# Nanobody design against a Marinobacter DUF4087 protein

The target is a DUF4087 domain-containing protein from Marinobacter: MTRFTLLLSLLLFQGCAIAKETRCGWLDNPSPGNYWLSDKDGTWIIARQGAEQAEGVELLTPQRETDFVNMNYGYGYSCACIRVEANHDTQLIEKIYKYKQLSLEQCLDDDSIKKRNIRLRSPGERN

The starting binder is a nanobody of 113 residues: DVQLQASGGGSVQAGGSLRLSCVASQNITDNTILGWYRQVPGSQRERVALIVGSNALYAGSVEGRFTISRDNAKNSIYLQMNNLKPEDSAVYYCRAIGGRNYWGQGTQVTVSS

In silico complex, binder last:
């Protein structure tokens, strides 16, 4: 018991479970408080209204209108890279450190992601 | 495979209009991203317009002058080009993105001053 508890405490103090990574793909903001990123590995939930909320979601403001598809009164999607901490078991984005808007073509021309992510969807909707 | 056939190009004086058409060999849907791109020899192909469902997006240089539209029943994409300028001269390519990227063969637009 004591040895097992000590080992578990050491793991928790190291914080090695979540490393920073850069993820690039379709960044969707279809409605207030809802954000996700869709890339080659699937859909990563950034925020759901009334539920999950990544730290730094306020950084996700479109930088160029010519690279943002406005689907509904300022809500829509773009191509982006974000520097994040993510939980790979749940595919939740927990924290955002940096945000860079890409050209739409950087996602449109990427064969690994183009099938997944043109439509705006709430997290958990079927593709 | 989807085949795209572009047409409607030609020569016109500055201030004139042209309407480009592109017909897909298979059904297009609201999930299909459709677009027009253009290329001048020696330059990279550049985006002119995209349409997703009924939502259109334009390059700044053509906004207010060009209109992209789609007719899913006819498997067709259009580009209405008004108030044409010599810098609009290029080969225009239609594009369809669904499961794969498809490009038309291109149609030449030449605008003389």
């Amino acid at each position: 018991m004591t040895r097992f508890t000590l080992l578990l405490s050491l793991l928790l103090f190291q914080g090695c479970a979540i490393a920073k990574e850069t993820r690039c793909g379709w960044l969707d903001n279809p409605s207030p408080g809802n954000y996700w990123l869709s890339d080659k590995d699937g859909t990563w939930i950034i925020a759901r209204q009334g539920a999950e909320q990544a730290e730094g979601v306020e950084l996700l403001t479109p930088q160029r209108e010519t690279d943002f598809v406005n689907m509904n009164y300022g809500y829509g999607y773009s191509c982006a890279c974000i520097r994040v901490e993510a939980n790979h078991d749940t595919q939740l984005i927990e924290k955002i450190y940096k945000y860079k808007q890409l050209s739409l073509e950087q996602c449109l021309d990427d064969d690994s992601i183009k099938k997944r992510n043109i439509r705006l969807r709430s997290p958990g909707e079927r593709n | 495979d989807v085949q795209l056939q572009a047409s409607g190009g030609g020569s016109v004086q500055a201030g004139g209009s042209l309407r480009l058409s592109c017909v897909a060999s298979q059904n297009i849907t609201d999930n299909t991203i459709l677009g027009w791109y253009r290329q001048v020899p020696g330059s990279q192909r550049e985006r002119v317009a995209l349409i997703v469902g009924s939502n259109a997006l334009y390059a700044g240089s053509v906004e207010g002058r060009f209109t992209i539209s789609r007719d899913n029943a006819k498997n067709s994409i259009y580009l209405q080009m008004n108030n044409l300028k010599p810098e609009d001269s290029a080969v225009y390519y239609c594009r369809a993105i669904g499961g794969r990227n498809y490009w038309g063969q291109g149609t030449q637009v030449t605008v003389s001053s």

Numbering runs sequentially along each chain, with no antibody scheme. The site takes in the target's loop from E65 to M71, Y77 on a strand, a helix carrying L104, E105, L108 and D109, and the loop beyond it.

At the start, binder Y37 hydrogen-bonds to target E105, while binder R47, also in the framework, forms salt bridges with target D67 and E105 and a hydrogen bond to the T66 backbone. In CDR3, R95 pairs with target D109, I97 rests on target L108, and N101 hydrogen-bonds to that leucine's backbone. In CDR1, I33 lies against target I118. All structures and shifts in binding here are computed, and none has been checked by experiment.

1. The binder takes I to T at position 33, V to R at 52 and L to I at 57. I33 lies against target I118, while in CDR2, V52 grazes target M71, Y77 and I118, and L57 skims the loop around target F68. The predicted verdict is a large loss. No reliable pose emerges, so contacts cannot say which change is responsible.

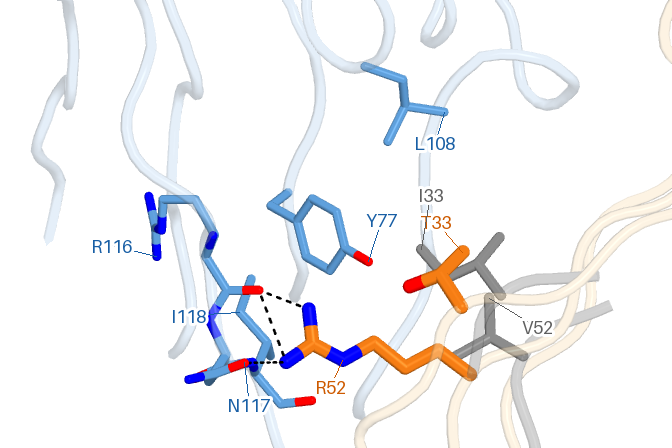
V to R at 52 and I to T at 33 near target Y77 and I118, with old side chains gray, new ones orange and target residues blue. Throughout, dashed lines are the polar contacts of just the one model drawn; some don't hold up in repeat predictions, and the text doesn't count them.

2. Next come R to N at position 95 and R to Q at 100, both in CDR3. R95 pairs with target D109, and R100 has no lasting contact. With these changes, the modelled association seems to deteriorate sharply. The binder cannot be placed with confidence, plausibly because a short, neutral asparagine cannot replace the salt bridge.

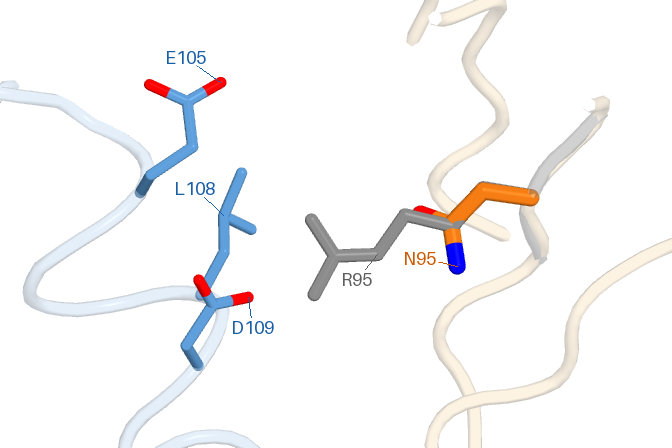
R to N at 95, overlaid on the earlier pose beside target E105, L108 and D109.

3. This trial combines L to Y at position 57, R to L at 95 and R to K at 100. Of the old residues, only R95 has a firm partner, target D109. Taken together, the changes appear to strongly disfavor predicted binding. The pose is uncertain, and with the charge at 95 gone, the tyrosine cannot be judged separately.

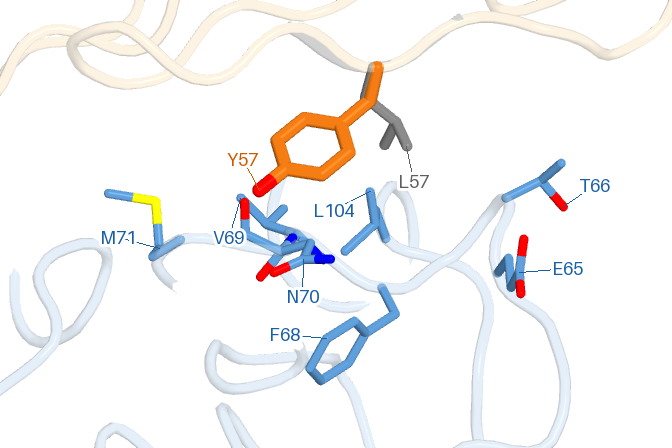
L to Y at 57, overlaid on the earlier pose near target F68, V69 and L104.

4. The changes are N to S at position 31, N to V at 55 and L to E at 57. N31 in CDR1 has no steady partner, N55 in CDR2 brushes target N70 and M71, and L57 skims target E65, F68 and their neighbors. These mutations severely compromise predicted affinity. No dependable pose results; a carboxylate at 57 may be ill suited to a partly hydrophobic patch beside E65.

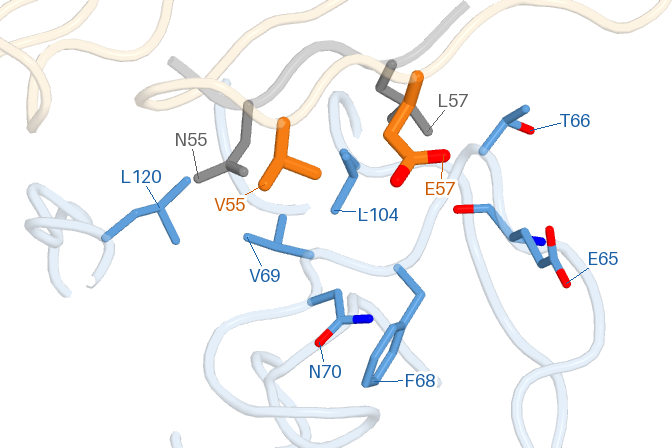
L to E at 57 and N to V at 55, with target E65, F68, V69 and N70.

5. Here N to Y at position 31 accompanies R to L at 95, replacing one uninvolved residue and the partner of target D109. The pair seems to hurt modelled binding badly. The binder finds no clear placement, and the missing salt bridge is again the simplest explanation.

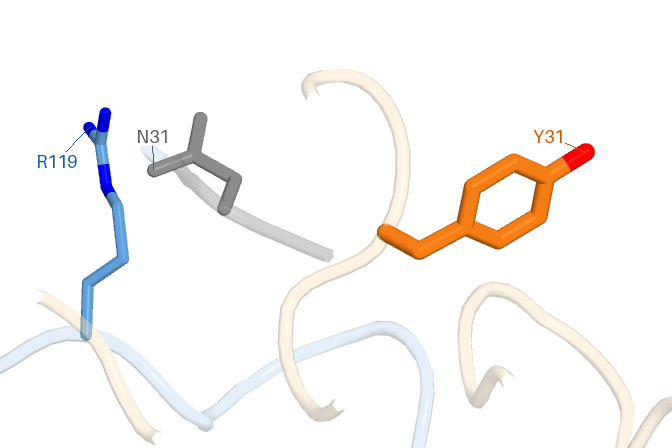
N to Y at 31, overlaid on the earlier pose near target R119.

6. The same sites take N to I at position 31 and R to T at 95, where the arginine reaches target D109. The computed verdict is a heavy loss, so the starting design remains the current lead. There is no trustworthy pose to inspect, but failures with both polar and hydrophobic replacements suggest that position 95 needs charge and reach.

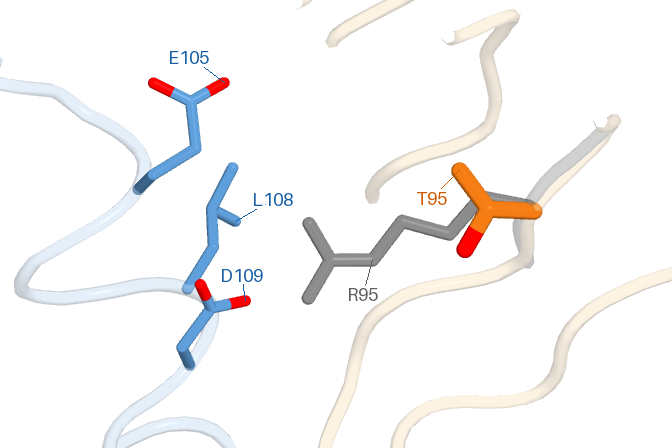
R to T at 95, overlaid on the earlier pose beside target L108 and D109.

7. Two glycines without steady contacts acquire side chains: G to D at position 53 in CDR2 and G to Q at 98 in CDR3. With these, the predicted association seems to improve greatly, and both enter the current lead. D53 lies against target M71 and hydrogen-bonds to Y77, whereas Q98 only grazes target N117. Binder I33, L50 and N55 gain packing against target N117, L104 and V69 respectively, though binder N101 loses its hydrogen bond. Aspartate is a good acceptor for a tyrosine hydroxyl and looks the likelier contributor, but neither change is tested alone.

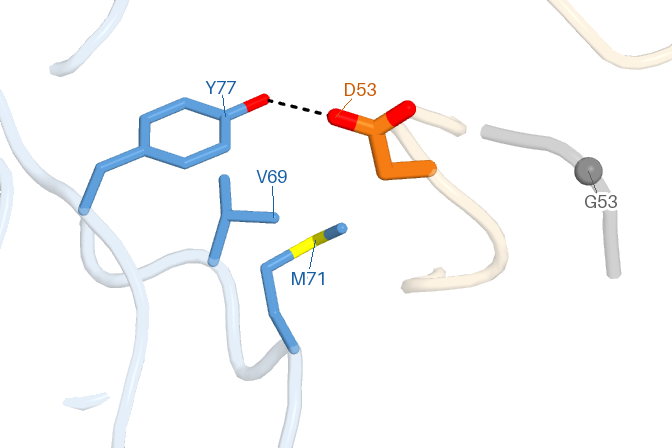
G to D at 53 beside target V69, M71 and Y77, with the old binder overlaid on the new pose.

8. The binder takes N to Y at position 31 and V to L at 52. In the current lead, N31 has a backbone hydrogen bond with target N117, and V52 sits against target V69. As a pair, the changes appear to disfavor computed binding strongly. The pose becomes unreliable; either larger side chain might crowd the interface, but the cause is unresolved.

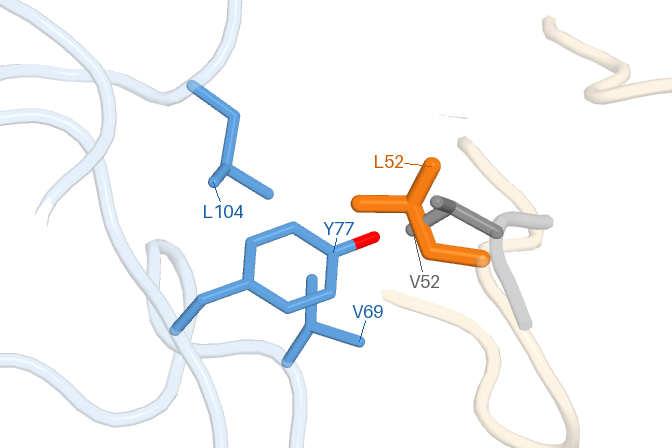
V to L at 52, overlaid on the earlier pose among target V69, Y77 and L104.

9. Next are T to I at position 32 in CDR1 and I to E at 97. T32 brushes target N117, while I97 covers target L108 and has a backbone hydrogen bond with N117. The mutations greatly compromise expected affinity. No convincing pose remains, perhaps because glutamate puts a charge against an exposed leucine.

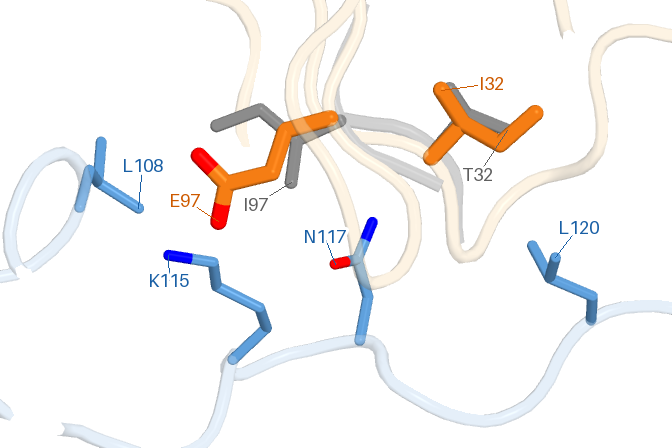
I to E at 97 and T to I at 32, overlaid on the earlier pose near target L108, K115 and N117.

10. This trial makes L to F at position 50, N to Y at 55 and R to L at 95. L50 in CDR2 contacts target L104 and L108, N55 lies against target V69 and hydrogen-bonds to the N70 backbone, and R95 pairs with target D109. The set seems to hurt predicted binding severely. The binder has no secure placement, and removing R95 could explain that regardless of the two rings.

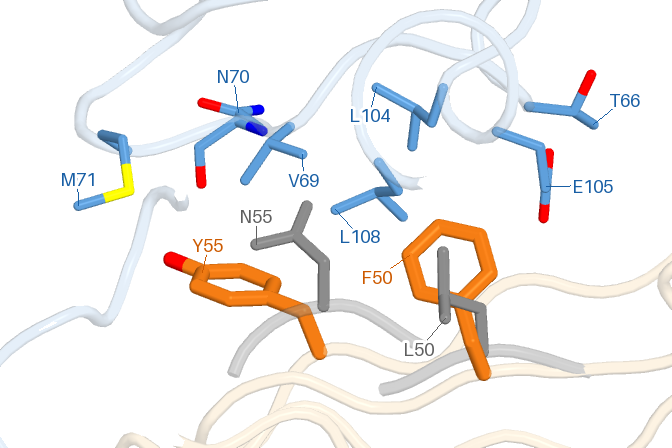
N to Y at 55 and L to F at 50, overlaid on the earlier pose near target V69, N70, L104 and L108.

11. The changes are D to N at position 53, Y to P at 58 and G to P at 99. D53 engages target M71 and Y77, Y58 grazes target T66, and G99 grazes target K115 and N117. The predicted verdict is a loss. The pose shifts, and N53 keeps M71 but drops the bond to Y77. Binder L57 gains packing on T66 as N55 loses it on target V69. The amide may be a poorer acceptor than the carboxylate, although the prolines could also distort the backbone.

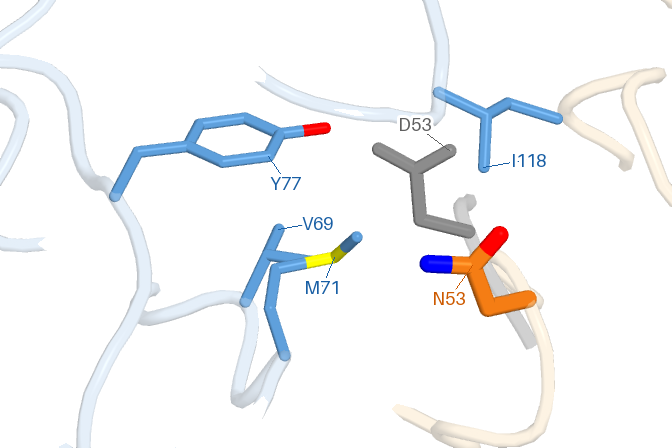
D to N at 53, with target V69, M71 and Y77.

12. Here T to L at position 32 joins D to M at 53, replacing a light contact with target N117 and the partner of target M71 and Y77. With these, the modelled association seems to deteriorate. L32 has no steady contact, M53 lies against target R119 instead, and binder I33 and L50 lose their packing on target N117 and L104. Methionine probably cannot stand in for the polar link to Y77.

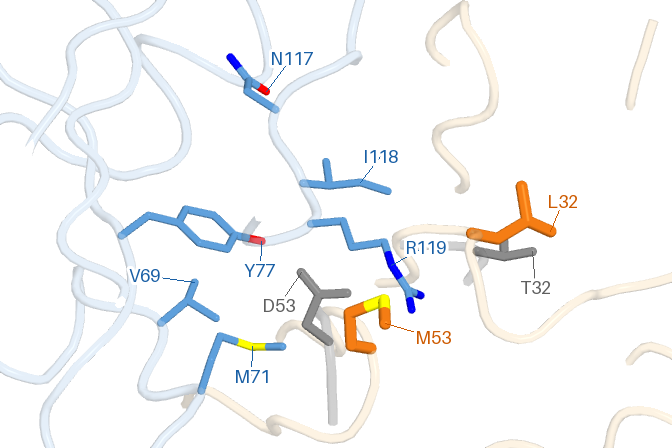
D to M at 53 and T to L at 32, with target M71, Y77, N117 and R119.

13. The binder takes L to V at position 34, V to I at 52 and L to F at 57. L34 in CDR1 has no steady contact, V52 meets target V69, and L57 only skims the surface. Taken together, the changes appear to favor predicted binding, and all three join the current lead. F57 packs against target T66, F68, V69 and L104, I52 reaches target V69, Y77 and R116, and V34 stays uninvolved. Binder D53 and I97 add packing on target Y77 and K115 respectively, and binder N101 regains its hydrogen bond. The larger hydrophobic side chains probably fill space left open before. Leucine at 52 belonged to a losing pair in trial 8, so branching may matter, or Y31 may have been at fault there.

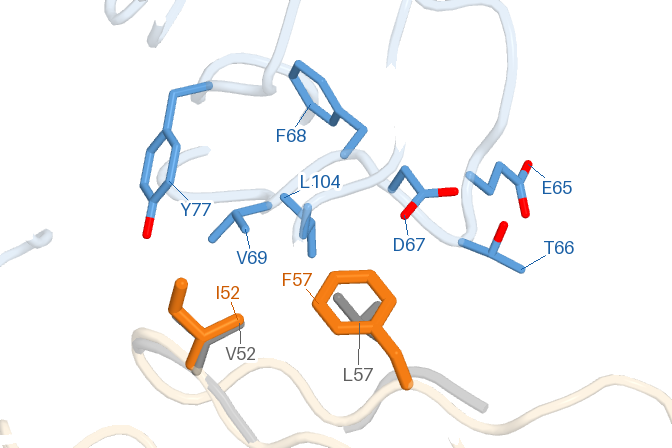
L to F at 57 and V to I at 52, with target T66, F68, V69, Y77 and L104.

14. Next come F to R at position 57 and R to W at 95, replacing the ring against target F68 and V69 and the partner of target D109. The mutations sharply compromise predicted affinity. No reliable pose is found, plausibly because charge is added at a hydrophobic patch and removed from a salt bridge.

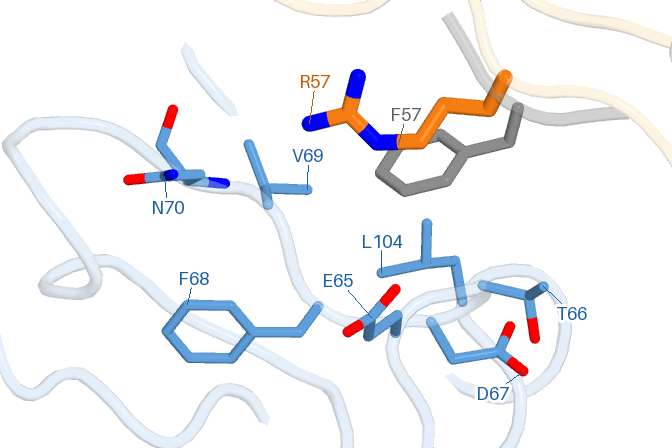
F to R at 57, overlaid on the earlier pose near target F68, V69 and L104.

15. This trial pairs D to Y at position 53 with G to T at 99. D53 holds target M71 and Y77, and G99 brushes target K115 and I118. The changes seem to hurt computed binding greatly. Y53 keeps M71 but loses Y77, and binder L50 and I52 lose packing on target L104 and Y77. T99 makes only glancing contacts, while binder Q98 gains a backbone hydrogen bond with target N117. The ring is probably too bulky to reproduce the aspartate's bond.

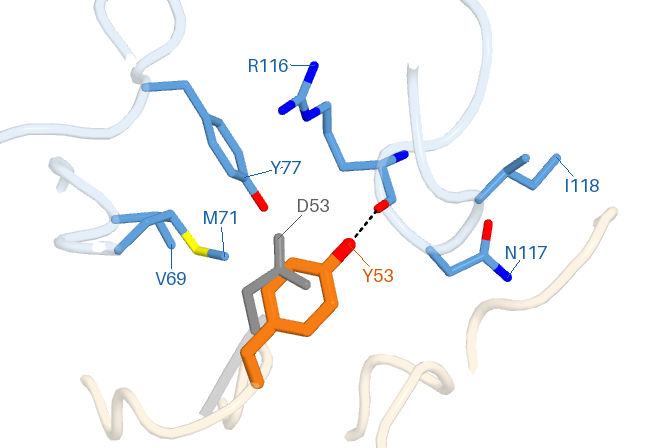
D to Y at 53, with target V69, M71 and Y77.

16. The changes are D to I at position 53, Y to V at 58 and R to L at 95. D53 bonds to target Y77 and R95 to target D109, while Y58 now has no steady partner. The predicted verdict is a large loss. The pose is indeterminate, as might be expected when two polar anchors become hydrocarbon.

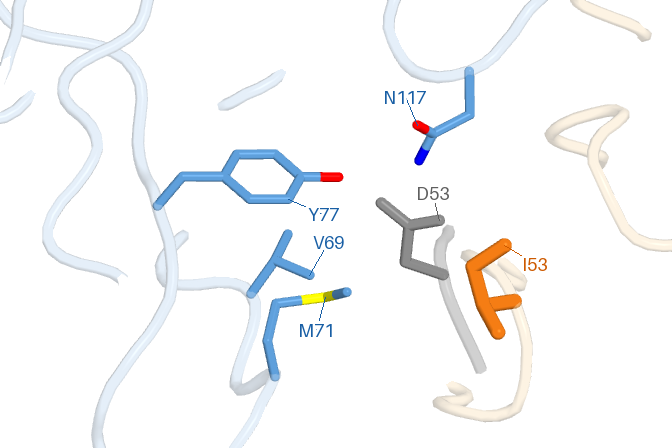
D to I at 53, overlaid on the earlier pose near target M71 and Y77.

17. Two CDR2 residues without lasting target contacts change: S to R at position 54 and A to I at 56. With these, the modelled association seems to improve, and both pass into the current lead. Neither new side chain steadily touches the target, so the contacts do not explain the gain.

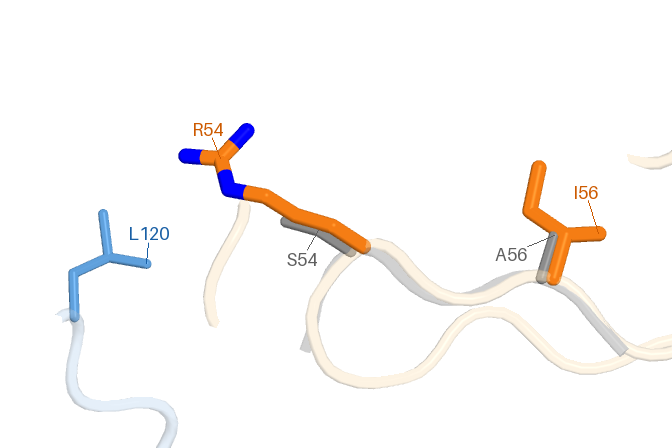
S to R at 54 and A to I at 56, with target L120.

18. The binder takes L to N at position 50, D to K at 53 and I to P at 97. L50 rests on target L104, D53 on target M71 and Y77, and I97 on target L108 and K115. As a set, the changes appear to strongly disfavor predicted binding. No credible pose survives, probably because three contact points change character at once.

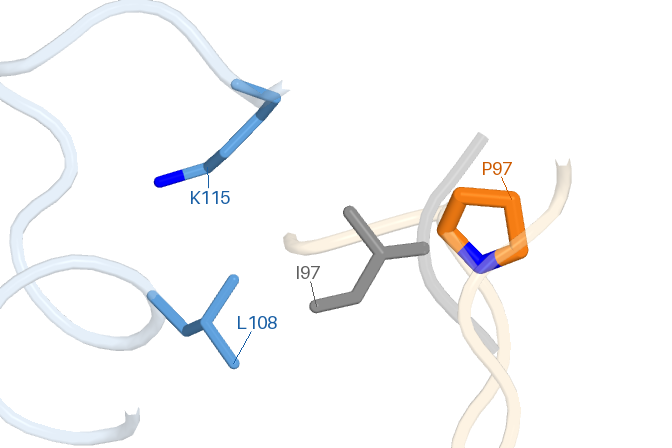
I to P at 97, overlaid on the earlier pose beside target L108 and K115.

The best design comes from trial 17 and is predicted to bind far better than the start: DVQLQASGGGSVQAGGSLRLSCVASQNITDNTIVGWYRQVPGSQRERVALIIDRNIFYAGSVEGRFTISRDNAKNSIYLQMNNLKPEDSAVYYCRAIQGRNYWGQGTQVTVSS

It carries D53 and Q98 from trial 7, V34, I52 and F57 from trial 13, and R54 and I56 from trial 17, and its interface is modelled with confidence.

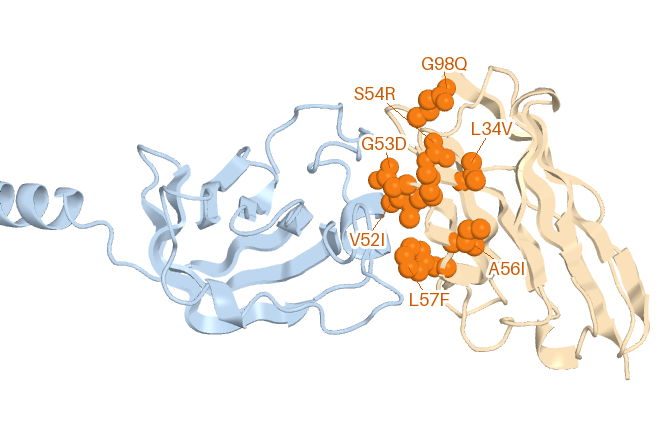
The final complex, with the target pale blue, the binder pale orange and side chains that differ from the start as orange spheres.

The predictions favor a binder that meets this target's acidic residues with arginines: R95 against target D109, and R47, supported by Y37, around target D67 and E105. Every variant lacking R95 fares far worse, although each carries other changes, and positions 37 and 47 are never varied. Aspartate is preferred at 53, where it hydrogen-bonds to target Y77, while binder N55 and N101 hold the target backbone at N70 and L108.

Among these polar anchors, the models favor well-fitted hydrophobic side chains: F57 on target T66, F68, V69 and L104, I52 on target V69 and Y77, L50 on target L104, and I97 on target L108 and K115. R54 and I56 are favored as a pair, for no evident reason. Allowing that the changes always come in groups, the predictions argue against removing the charge at 95, replacing the aspartate at 53, or putting charged side chains at 52, 57 or 97.